# Designing a minibinder against a putative zinc ribbon protein

A tryptophan stands out on a helix of the target, a putative zinc ribbon domain-containing protein from Flavobacteriaceae. Phenylalanines and leucines lie beside it, while lysines, serines and an arginine border the patch. The binder is a 64-residue miniprotein with three helices. All structures and binding effects here are computed, not measured, and may be mistaken.

Target sequence: METIRTSKFCQSCGMPMKKDPQHGGLNKDGTKSADYCSYCYVNGEFTFKGNAKEMQAFCKEKMIEQGSSKFLAWLFTRSIPWLSRWRTKGK

Starting binder: SNSLAARKKRRVKRVFNGVVDMLLKIGMVSPDEAAEARSLIEELMKEPVEVVEKSAEIFVDYYN

The two are predicted to dock like this:
């Protein structure tokens, strides 16, 4: 029996996967990604082409624009360089 | 002040500063970054208690 495992947080941008209305990004084979949200991952490719530092800044700005406190925007984006997408060279 | 709103804000402030203290202790932030984070917490504490409590709810929901 195969179990379905999903990451609790998008491994590209750090958002909680449970908050993704599409329930995961789209893999090349048409299945849903277990690790990346639909904003970050489409048809097997990442939509954001910058490095982890640039992703950090982008997400912080977006969270503030959407009404999160500046503290939470700072806090939630601190983990981005530790996410699996950014720990693997060549992604 | 000792109002219910003030007590709720102090509780949230204590939790958020505790998170910063932990990040500093484990080496995830520098002392300068910790000082910046504490300044952002102080800025949040100037908001109405409903905003402060919403931030705490978002924090808890994010990690649960």
């Amino acid at each position: 029996m195969e179990t379905i495992r999903t990451s609790k947080f998008c491994q590209s941008c750090g958002m909680p996967m449970k908050k993704d209305p599409q329930h995961g990004g789209l893999n090349k084979d048409g299945t849903k990604s277990a690790d990346y949200c639909s904003y970050c991952y489409v048809n097997g490719e990442f939509t954001f082409k910058g490095n982890a530092k640039e992703m950090q800044a982008f997400c912080k700005e977006k969270m503030i624009e959407q009404g999160s406190s500046k503290f939470l925007a700072w806090l939630f984006t601190r983990s981005i360089p530790w996410l699996s997408r950014w720990r693997t060279k060549g992604k | 002040s000792n109002s219910l709103a003030a007590r709720k804000k102090r509780r949230v402030k204590r939790v958020f500063n505790g998170v910063v203290d932990m990040l500093l202790k484990i080496g995830m932030v520098s002392p300068d970054e910790a000082a910046e984070a504490r300044s952002l917490i102080e800025e949040l504490m100037k908001e109405p208690v409903e905003v402060v409590e919403k931030s705490a709810e978002i924090f808890v929901d994010y990690y649960n």

Each design makes one or more swaps in the incumbent, the best binder so far, and is compared with it.

1. Binder Phe16, in helix 1, rests against target Phe71. What does F16M do? Predicted affinity is lower, and the starting binder remains the incumbent. Methionine still reaches Phe71, while target Phe76 trades its contact with binder Ile58 for one with Phe59. A flexible chain probably matches the target's ring less well than another flat ring does.

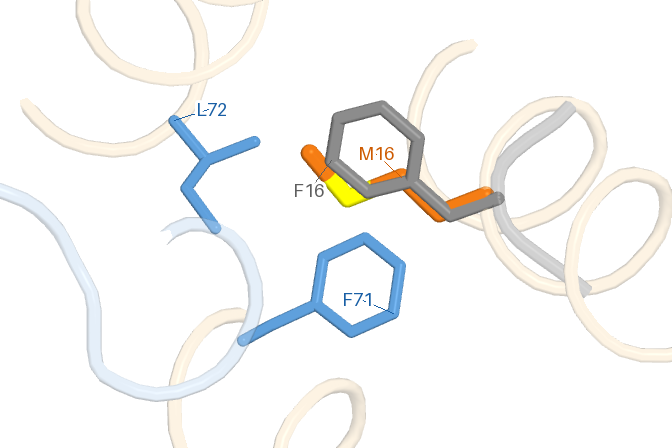
F16M beside target Phe71 and Leu72, with the old side chain gray, the new one orange and target residues blue. The close-ups each come from a single predicted structure, whose polar contacts are dashed; the text follows the consensus of the predictions, so the two can differ.

2. Binder Ala37, in helix 2, touches target Trp74. How does A37L fare? Predicted affinity is about the same, so the swap is not kept. Leucine reaches both Trp74 and Phe71, but binder Val19 loses target Leu75 and binder Leu23 loses Trp74. The extra bulk seems to gain contact for helix 2 at the expense of helix 1.

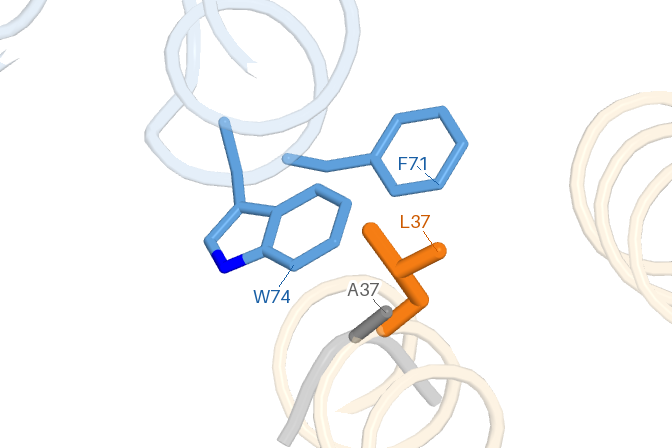
A37L with target Phe71 and Trp74.

3. Binder Leu44, in helix 2, grazes target Ser69, and the backbone of the binder's terminal Asn64 hydrogen-bonds to target Lys8. What comes of L44D+N64S? The pair leaves predicted affinity essentially unchanged, and the incumbent stands. Asp44 hydrogen-bonds to Ser69 and to the backbone of target Lys70 and Phe71, while the backbone of Ser64 turns to target Lys18. Nonpolar contacts shuffle too, with target Trp82 losing binder Met28. The new bonds may only repay the cost of drawing a carboxylate out of water.

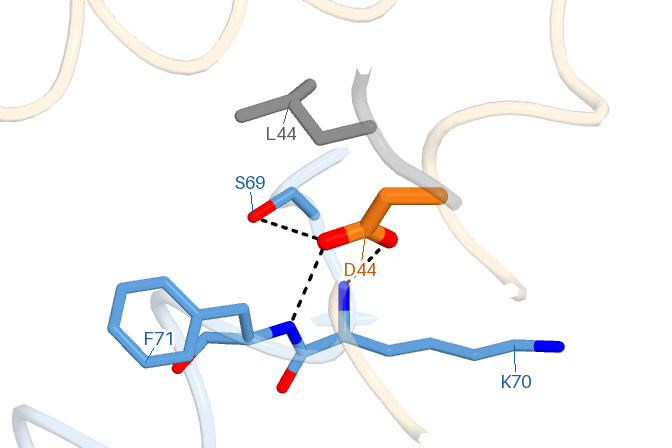
L44D with target Ser69, Lys70 and Phe71.

4. Binder Val19 touches target Leu75, the loop residue Val29 touches Trp74 and Arg78, and Phe59 touches Leu72 and Leu75. Binder Tyr63 lies against target Phe9 and Phe76, its backbone bonded to Lys8. What follows from V19A+V29E+F59L+Y63W? The combination is expected to reduce affinity and is dropped. Glu29 forms a salt bridge with Arg78, but Ala19 scarcely reaches Leu75, Leu59 loses Leu72, and Trp63 keeps only Phe9. The thinner nonpolar cover plausibly outweighs the new charge pair, though no one swap can be blamed.

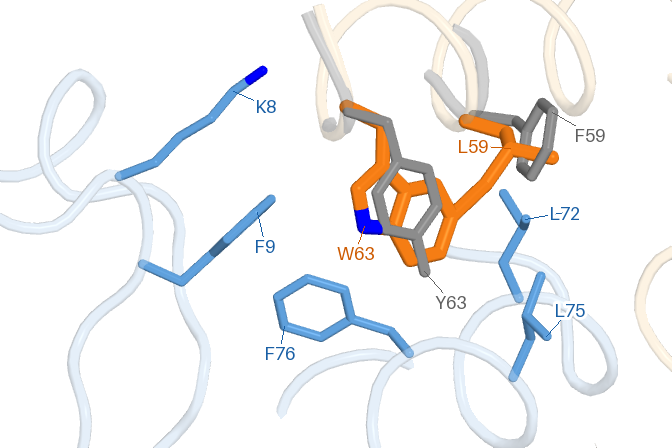
Y63W and F59L with target Lys8, Phe9, Leu72, Leu75 and Phe76.

5. Binder Val29 meets target Trp74 and Arg78, while Ser55, in helix 3, only brushes target Ser69 and Leu72. Where does V29A+S55N lead? Predicted affinity is higher, and this design becomes the incumbent. Ala29 keeps Trp74 but gives up Arg78. Asn55 hydrogen-bonds to both the side chain and backbone of Ser69 and settles against Leu72. The longer reach of its amide is an appealing explanation, but the two swaps are not tested apart.

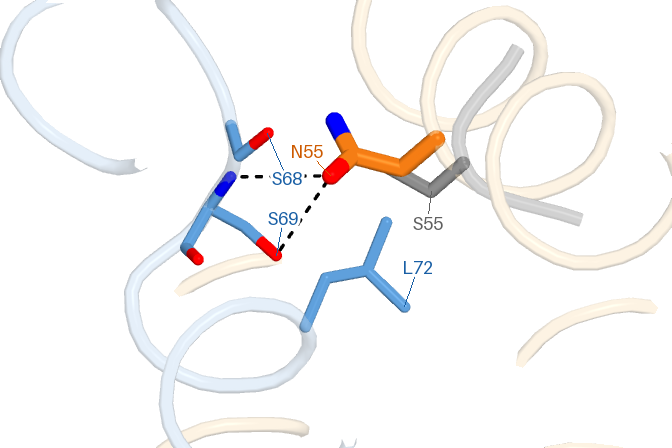
S55N with target Ser68, Ser69 and Leu72.

6. Binder Glu33, in helix 2, forms a salt bridge with target Arg78, and the backbone of Asn64 now bonds to target Lys18. What is the effect of E33D+N64V? These swaps are expected to reduce affinity and are set aside. Both interactions survive, so the contacts do not explain the loss. Aspartate's shorter reach and poorer fit to a helix are possible causes, as is an exposed valine at the terminus.

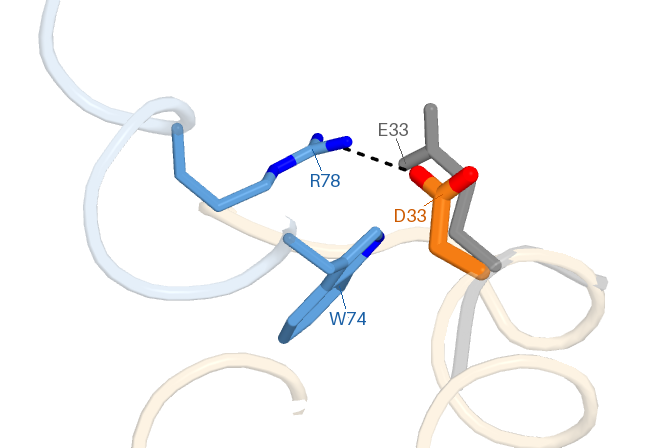
E33D with target Trp74 and Arg78.

7. Binder Phe16 touches target Phe71, Glu33 pairs with Arg78, Leu40 spans Lys70, Phe71 and Trp74, and Ile58 meets Leu72 and Phe76. What happens with F16L+E33L+L40M+I58M? Predicted affinity is far lower, and the incumbent holds. The binder cannot be placed reliably on the target, so there are no new contacts to interpret. Losing a ring and a charge while reshaping two nonpolar side chains may disturb too much at once.

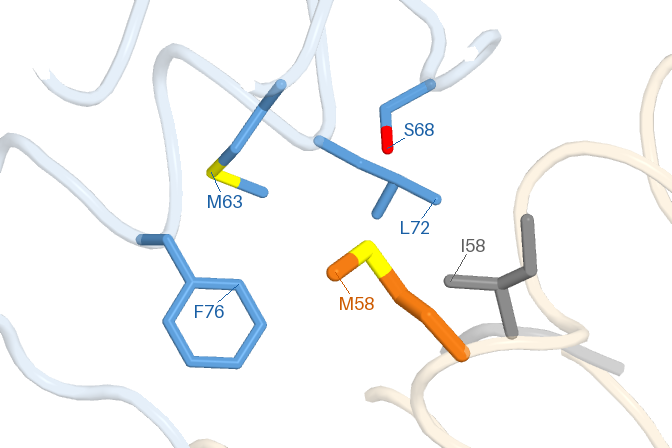
I58M with target Met63, Ser68, Leu72 and Phe76.

8. Binder Phe16 and Glu33 still face target Phe71 and Arg78, Phe59 covers Leu72 and Leu75, and Asn64 bonds to Lys18. How about F16L+E33H+F59H+N64M? This set is expected to reduce affinity sharply and is discarded. Again no trustworthy binding arrangement emerges. Histidine at 59 is rather polar for a place between leucines. This design and the previous one also share F16L and the loss of Glu33, which makes those changes suspects without proving either responsible.

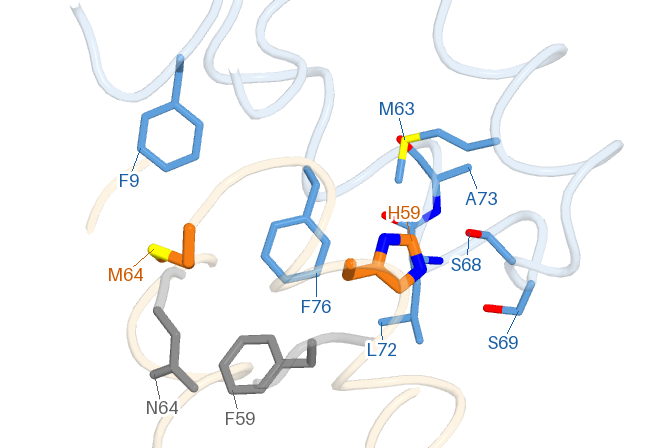
F59H and N64M with target Phe9, Met63, Ser68, Ser69, Leu72, Ala73 and Phe76.

9. With binder Phe16 against target Phe71 and Glu33 paired with Arg78, what does F16W+E33L bring? Affinity is predicted to be lower, so neither swap stays. Trp16 keeps Phe71, but Leu33 cannot form the salt bridge and only skims Trp74 and Arg78. Binder Val19 loses target Leu75, and Asn55 loses its bond to the backbone of Ser69. The missing charge and a ring large enough to shift its neighbors could both contribute. The complex can still be modelled, so E33L alone probably does not explain the collapse of design 7.

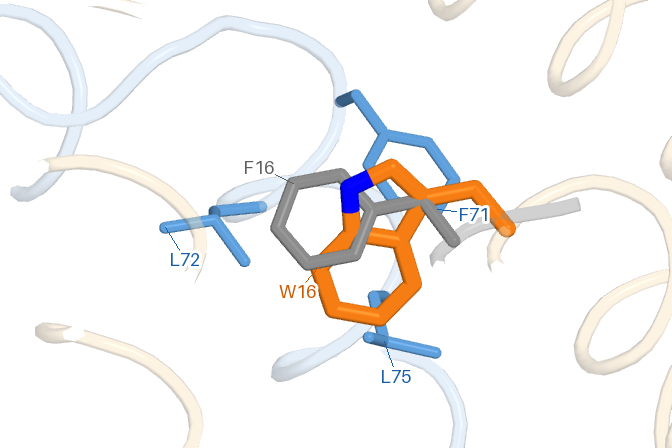
F16W with target Phe71, Leu72 and Leu75.

10. Binder Tyr63, at the end of helix 3, lies against target Phe9 and Phe76 and bonds through its backbone to Lys8. What does Y63K change? Predicted affinity is lower, and the tyrosine stays. Lysine preserves the backbone bond but loses both phenylalanines. Since this is the only swap, it suggests that the ring's fit against them matters.

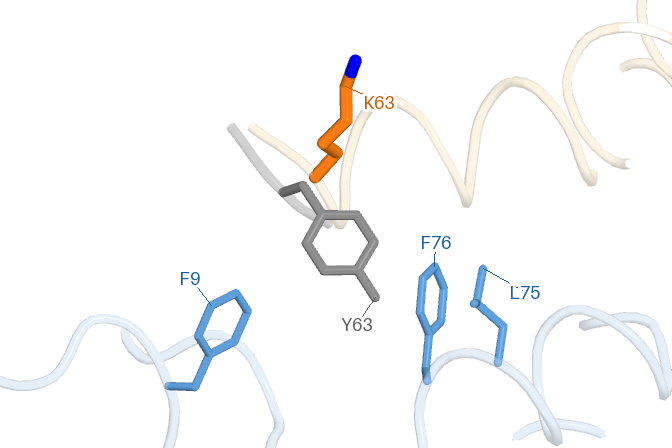
Y63K with target Phe9, Leu75 and Phe76.

11. Binder Ala29 touches target Trp74, and Ile58 touches Leu72 and Phe76. Glu53 and Ala56, also in helix 3, have no lasting target contact. What results from A29V+E53L+A56Y+I58E? The set is expected to enhance affinity, and all four swaps pass into the new incumbent. Val29 regains Arg78, while Leu53 and Tyr56 stay clear of the target. Glu58 keeps Leu72 and Phe76 and adds a hydrogen bond to target Ser68, although binder Glu43 loses its salt bridge with Lys70. Glutamate may suit this border because it has both a nonpolar stem and a polar tip, but this design cannot divide the credit.

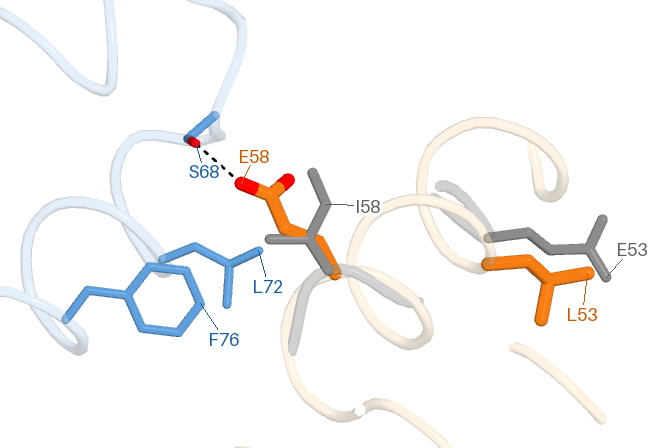
I58E and E53L with target Ser68, Leu72 and Phe76.

12. Binder Val29 again meets target Trp74 and Arg78, and Glu43 now only grazes Lys70. How does V29Y+E43Q compare? Predicted affinity is much lower, and the pair is rejected. Each new residue keeps its predecessor's contacts, but binder Leu23 loses Trp74. Tyrosine may crowd the loop, and glutamine removes a charge near a lysine, yet the contacts hardly account for so large a drop.

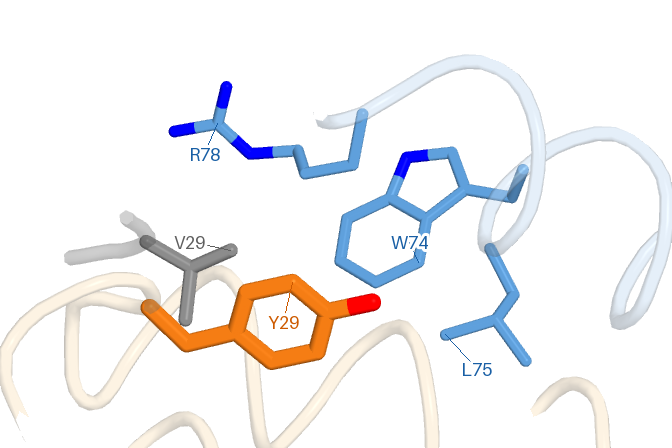
V29Y with target Trp74, Leu75 and Arg78.

13. Binder Leu23 touches target Trp74, and Phe59 touches Leu75. Binder Tyr62 contacts target Phe9, Pro16 and Phe76 and hydrogen-bonds to the backbone of Gly14, while Tyr63 engages Lys8, Phe9 and Phe76. What becomes of L23V+F59L+Y62L+Y63G? Affinity is predicted to fall steeply, leaving the incumbent in place. Val23 and Gly63 make no lasting contact, Leu59 moves to Leu72, and Leu62 retains only Pro16 and Phe76. Stripping the rings from the end of helix 3 likely loosens its hold on the target's loops, though the shorter residue at 23 may share the blame.

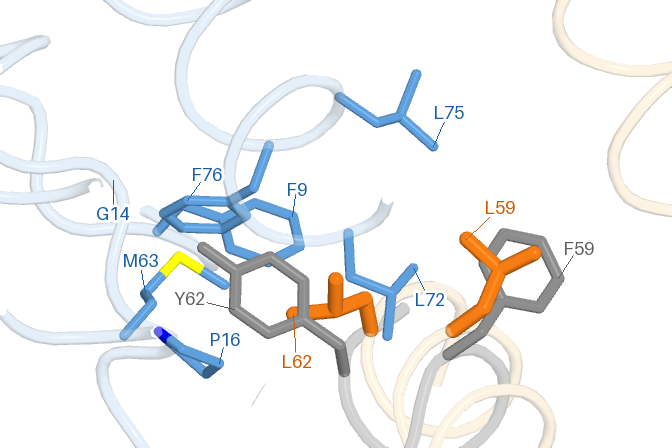
Y62L and F59L with target Phe9, Gly14, Pro16, Met63, Leu72, Leu75 and Phe76.

14. Binder Phe16 and Leu23 touch target Phe71 and Trp74, respectively. In the following loop, Gly27 skims target Trp82, and Met28 meets Ser79 and Trp82. What does F16Q+L23F+G27A+M28F yield? It is expected to reduce affinity greatly and is not carried forward. None of the new residues holds a contact. Instead, binder Met22 and Ile26 reach Phe71, and Ile26 also reaches Trp74. The binder appears to have shifted, perhaps because a polar residue at 16 and bulkier ones nearby no longer fit the original arrangement.

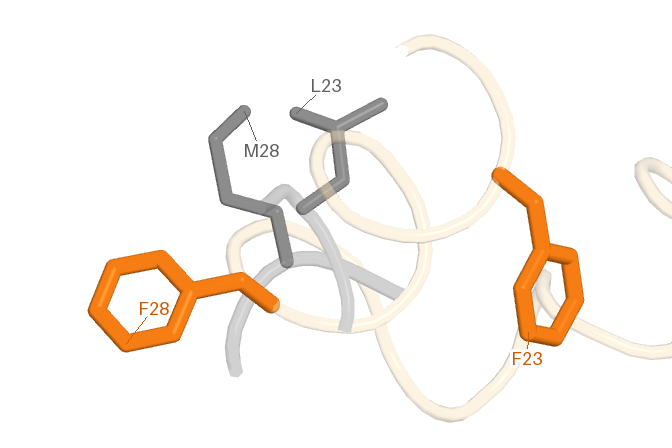
M28F and L23F, with the old binder overlaid on the new pose and no target residue near enough to draw.

15. Binder Val29 lies against target Trp74 and Arg78, and Ala37 against Trp74. What is the outcome of V29R+A37S? Predicted affinity is far lower, and the incumbent is unchanged. Both positions keep their partners, but Arg29 puts a positive charge close to Arg78. Binder Leu23 loses Trp74, and Met28 loses Ser79. Repulsion is a likely factor, possibly compounded by bulk at 29 and a polar serine against the tryptophan.

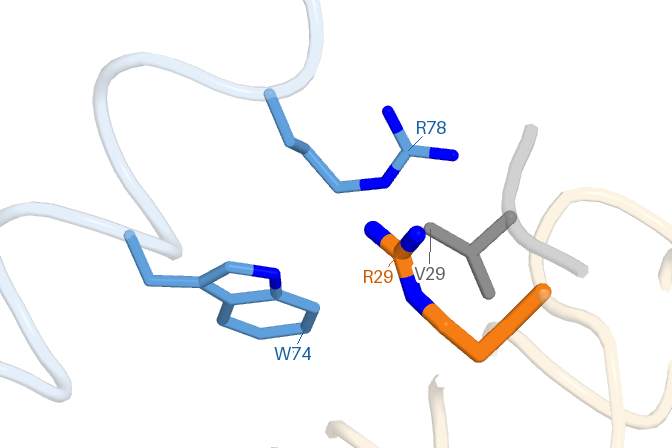
V29R with target Trp74 and Arg78.

16. Binder Tyr62 contacts target Phe9, Pro16 and Phe76 and bonds to the backbone of Gly14. What does Y62K do here? The swap is expected to reduce affinity and is dropped. Lysine keeps the phenylalanines and the Gly14 bond but loses Pro16, and binder Leu40 parts from Trp74. A slender, charged chain probably fills this nonpolar corner less well than a broad ring.

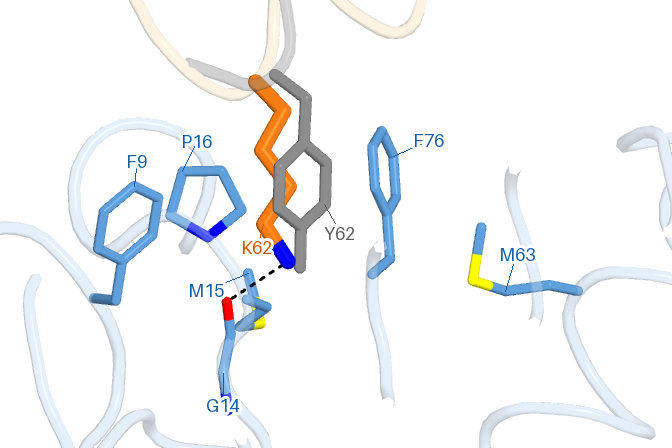
Y62K with target Phe9, Gly14, Met15, Pro16, Met63 and Phe76.

17. Binder Asn17, in helix 1, makes no lasting contact with the target. How does N17L turn out? Predicted affinity is higher, and this design takes over as the incumbent. Leu17 does not engage the target either, and binder Asn64 loses its bond to Lys18, so the contacts offer no explanation. Leucine favors helices more than asparagine does and may steady the segment carrying Phe16, Val19 and Val20.

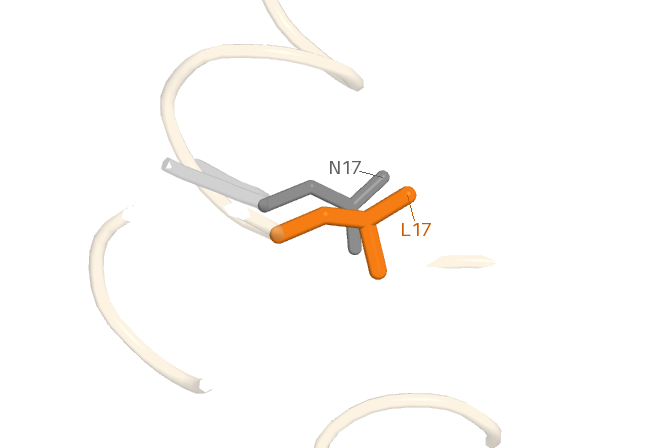
N17L, with no target residue near enough to draw.

18. Binder Glu58 touches target Leu72 and Phe76 and hydrogen-bonds to Ser68. What happens with E58I, a return to the starting residue? Predicted affinity is much lower, and glutamate stays. Isoleucine keeps the nonpolar contacts but cannot bond to Ser68, and a regained bond from binder Asn55 to the backbone of Ser69 does not compensate. This lone swap shows that the prediction depends on Glu58 in this background, probably through its polar tip, and suggests that it contributed to design 11.

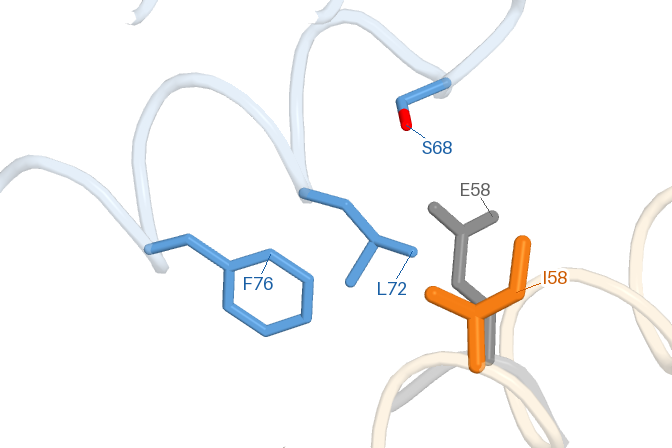
E58I with target Ser68, Leu72 and Phe76.

Design 17 is the best overall. It differs from the start by N17L+E53L+S55N+A56Y+I58E, with Val29 restored along the way. Its interface is modelled with confidence, and its predicted affinity is far higher than that of the starting binder.

Final binder: SNSLAARKKRRVKRVFLGVVDMLLKIGMVSPDEAAEARSLIEELMKEPVEVVLKNYEEFVDYYN

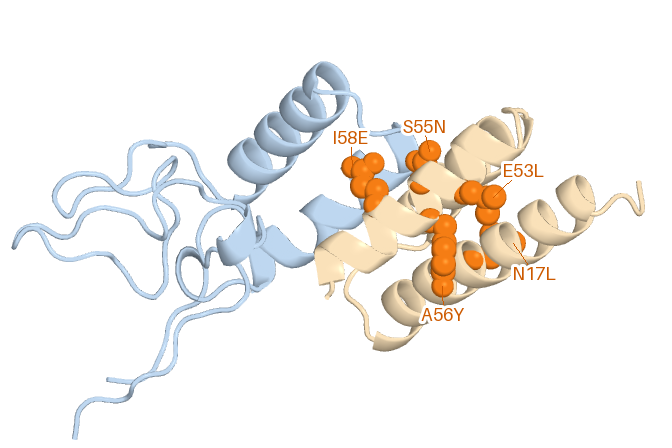
The final complex, with the target pale blue, the binder pale orange and side chains that differ from the start as orange spheres.

The predictions favor a closely fitted nonpolar face over target Phe71, Trp74 and Leu75. On the binder, this means phenylalanine at 16 and 59, supported by Val19, Val20, Leu23, Ala37, Leu40 and Ile41, with Met28 reaching target Trp82. They also favor tyrosines at 62 and 63, against target Phe9 and Phe76. At the border, the preferred binder side chains are polar: Glu58 for target Ser68 has the firmest support, while Asn55 for Ser69 and Glu33 for Arg78 are tested only alongside other swaps. Away from the interface, leucine is favored over asparagine at binder position 17.

The predictions argue against lysine in place of either tyrosine, isoleucine at 58 and methionine at 16. Less directly, they disfavor other replacements for Phe16 and a bulky or positively charged residue at 29, where valine or alanine appears to fit. Added contacts at 37 or 44 bring no predicted gain in the designs tried, where they come with losses elsewhere on the nonpolar face.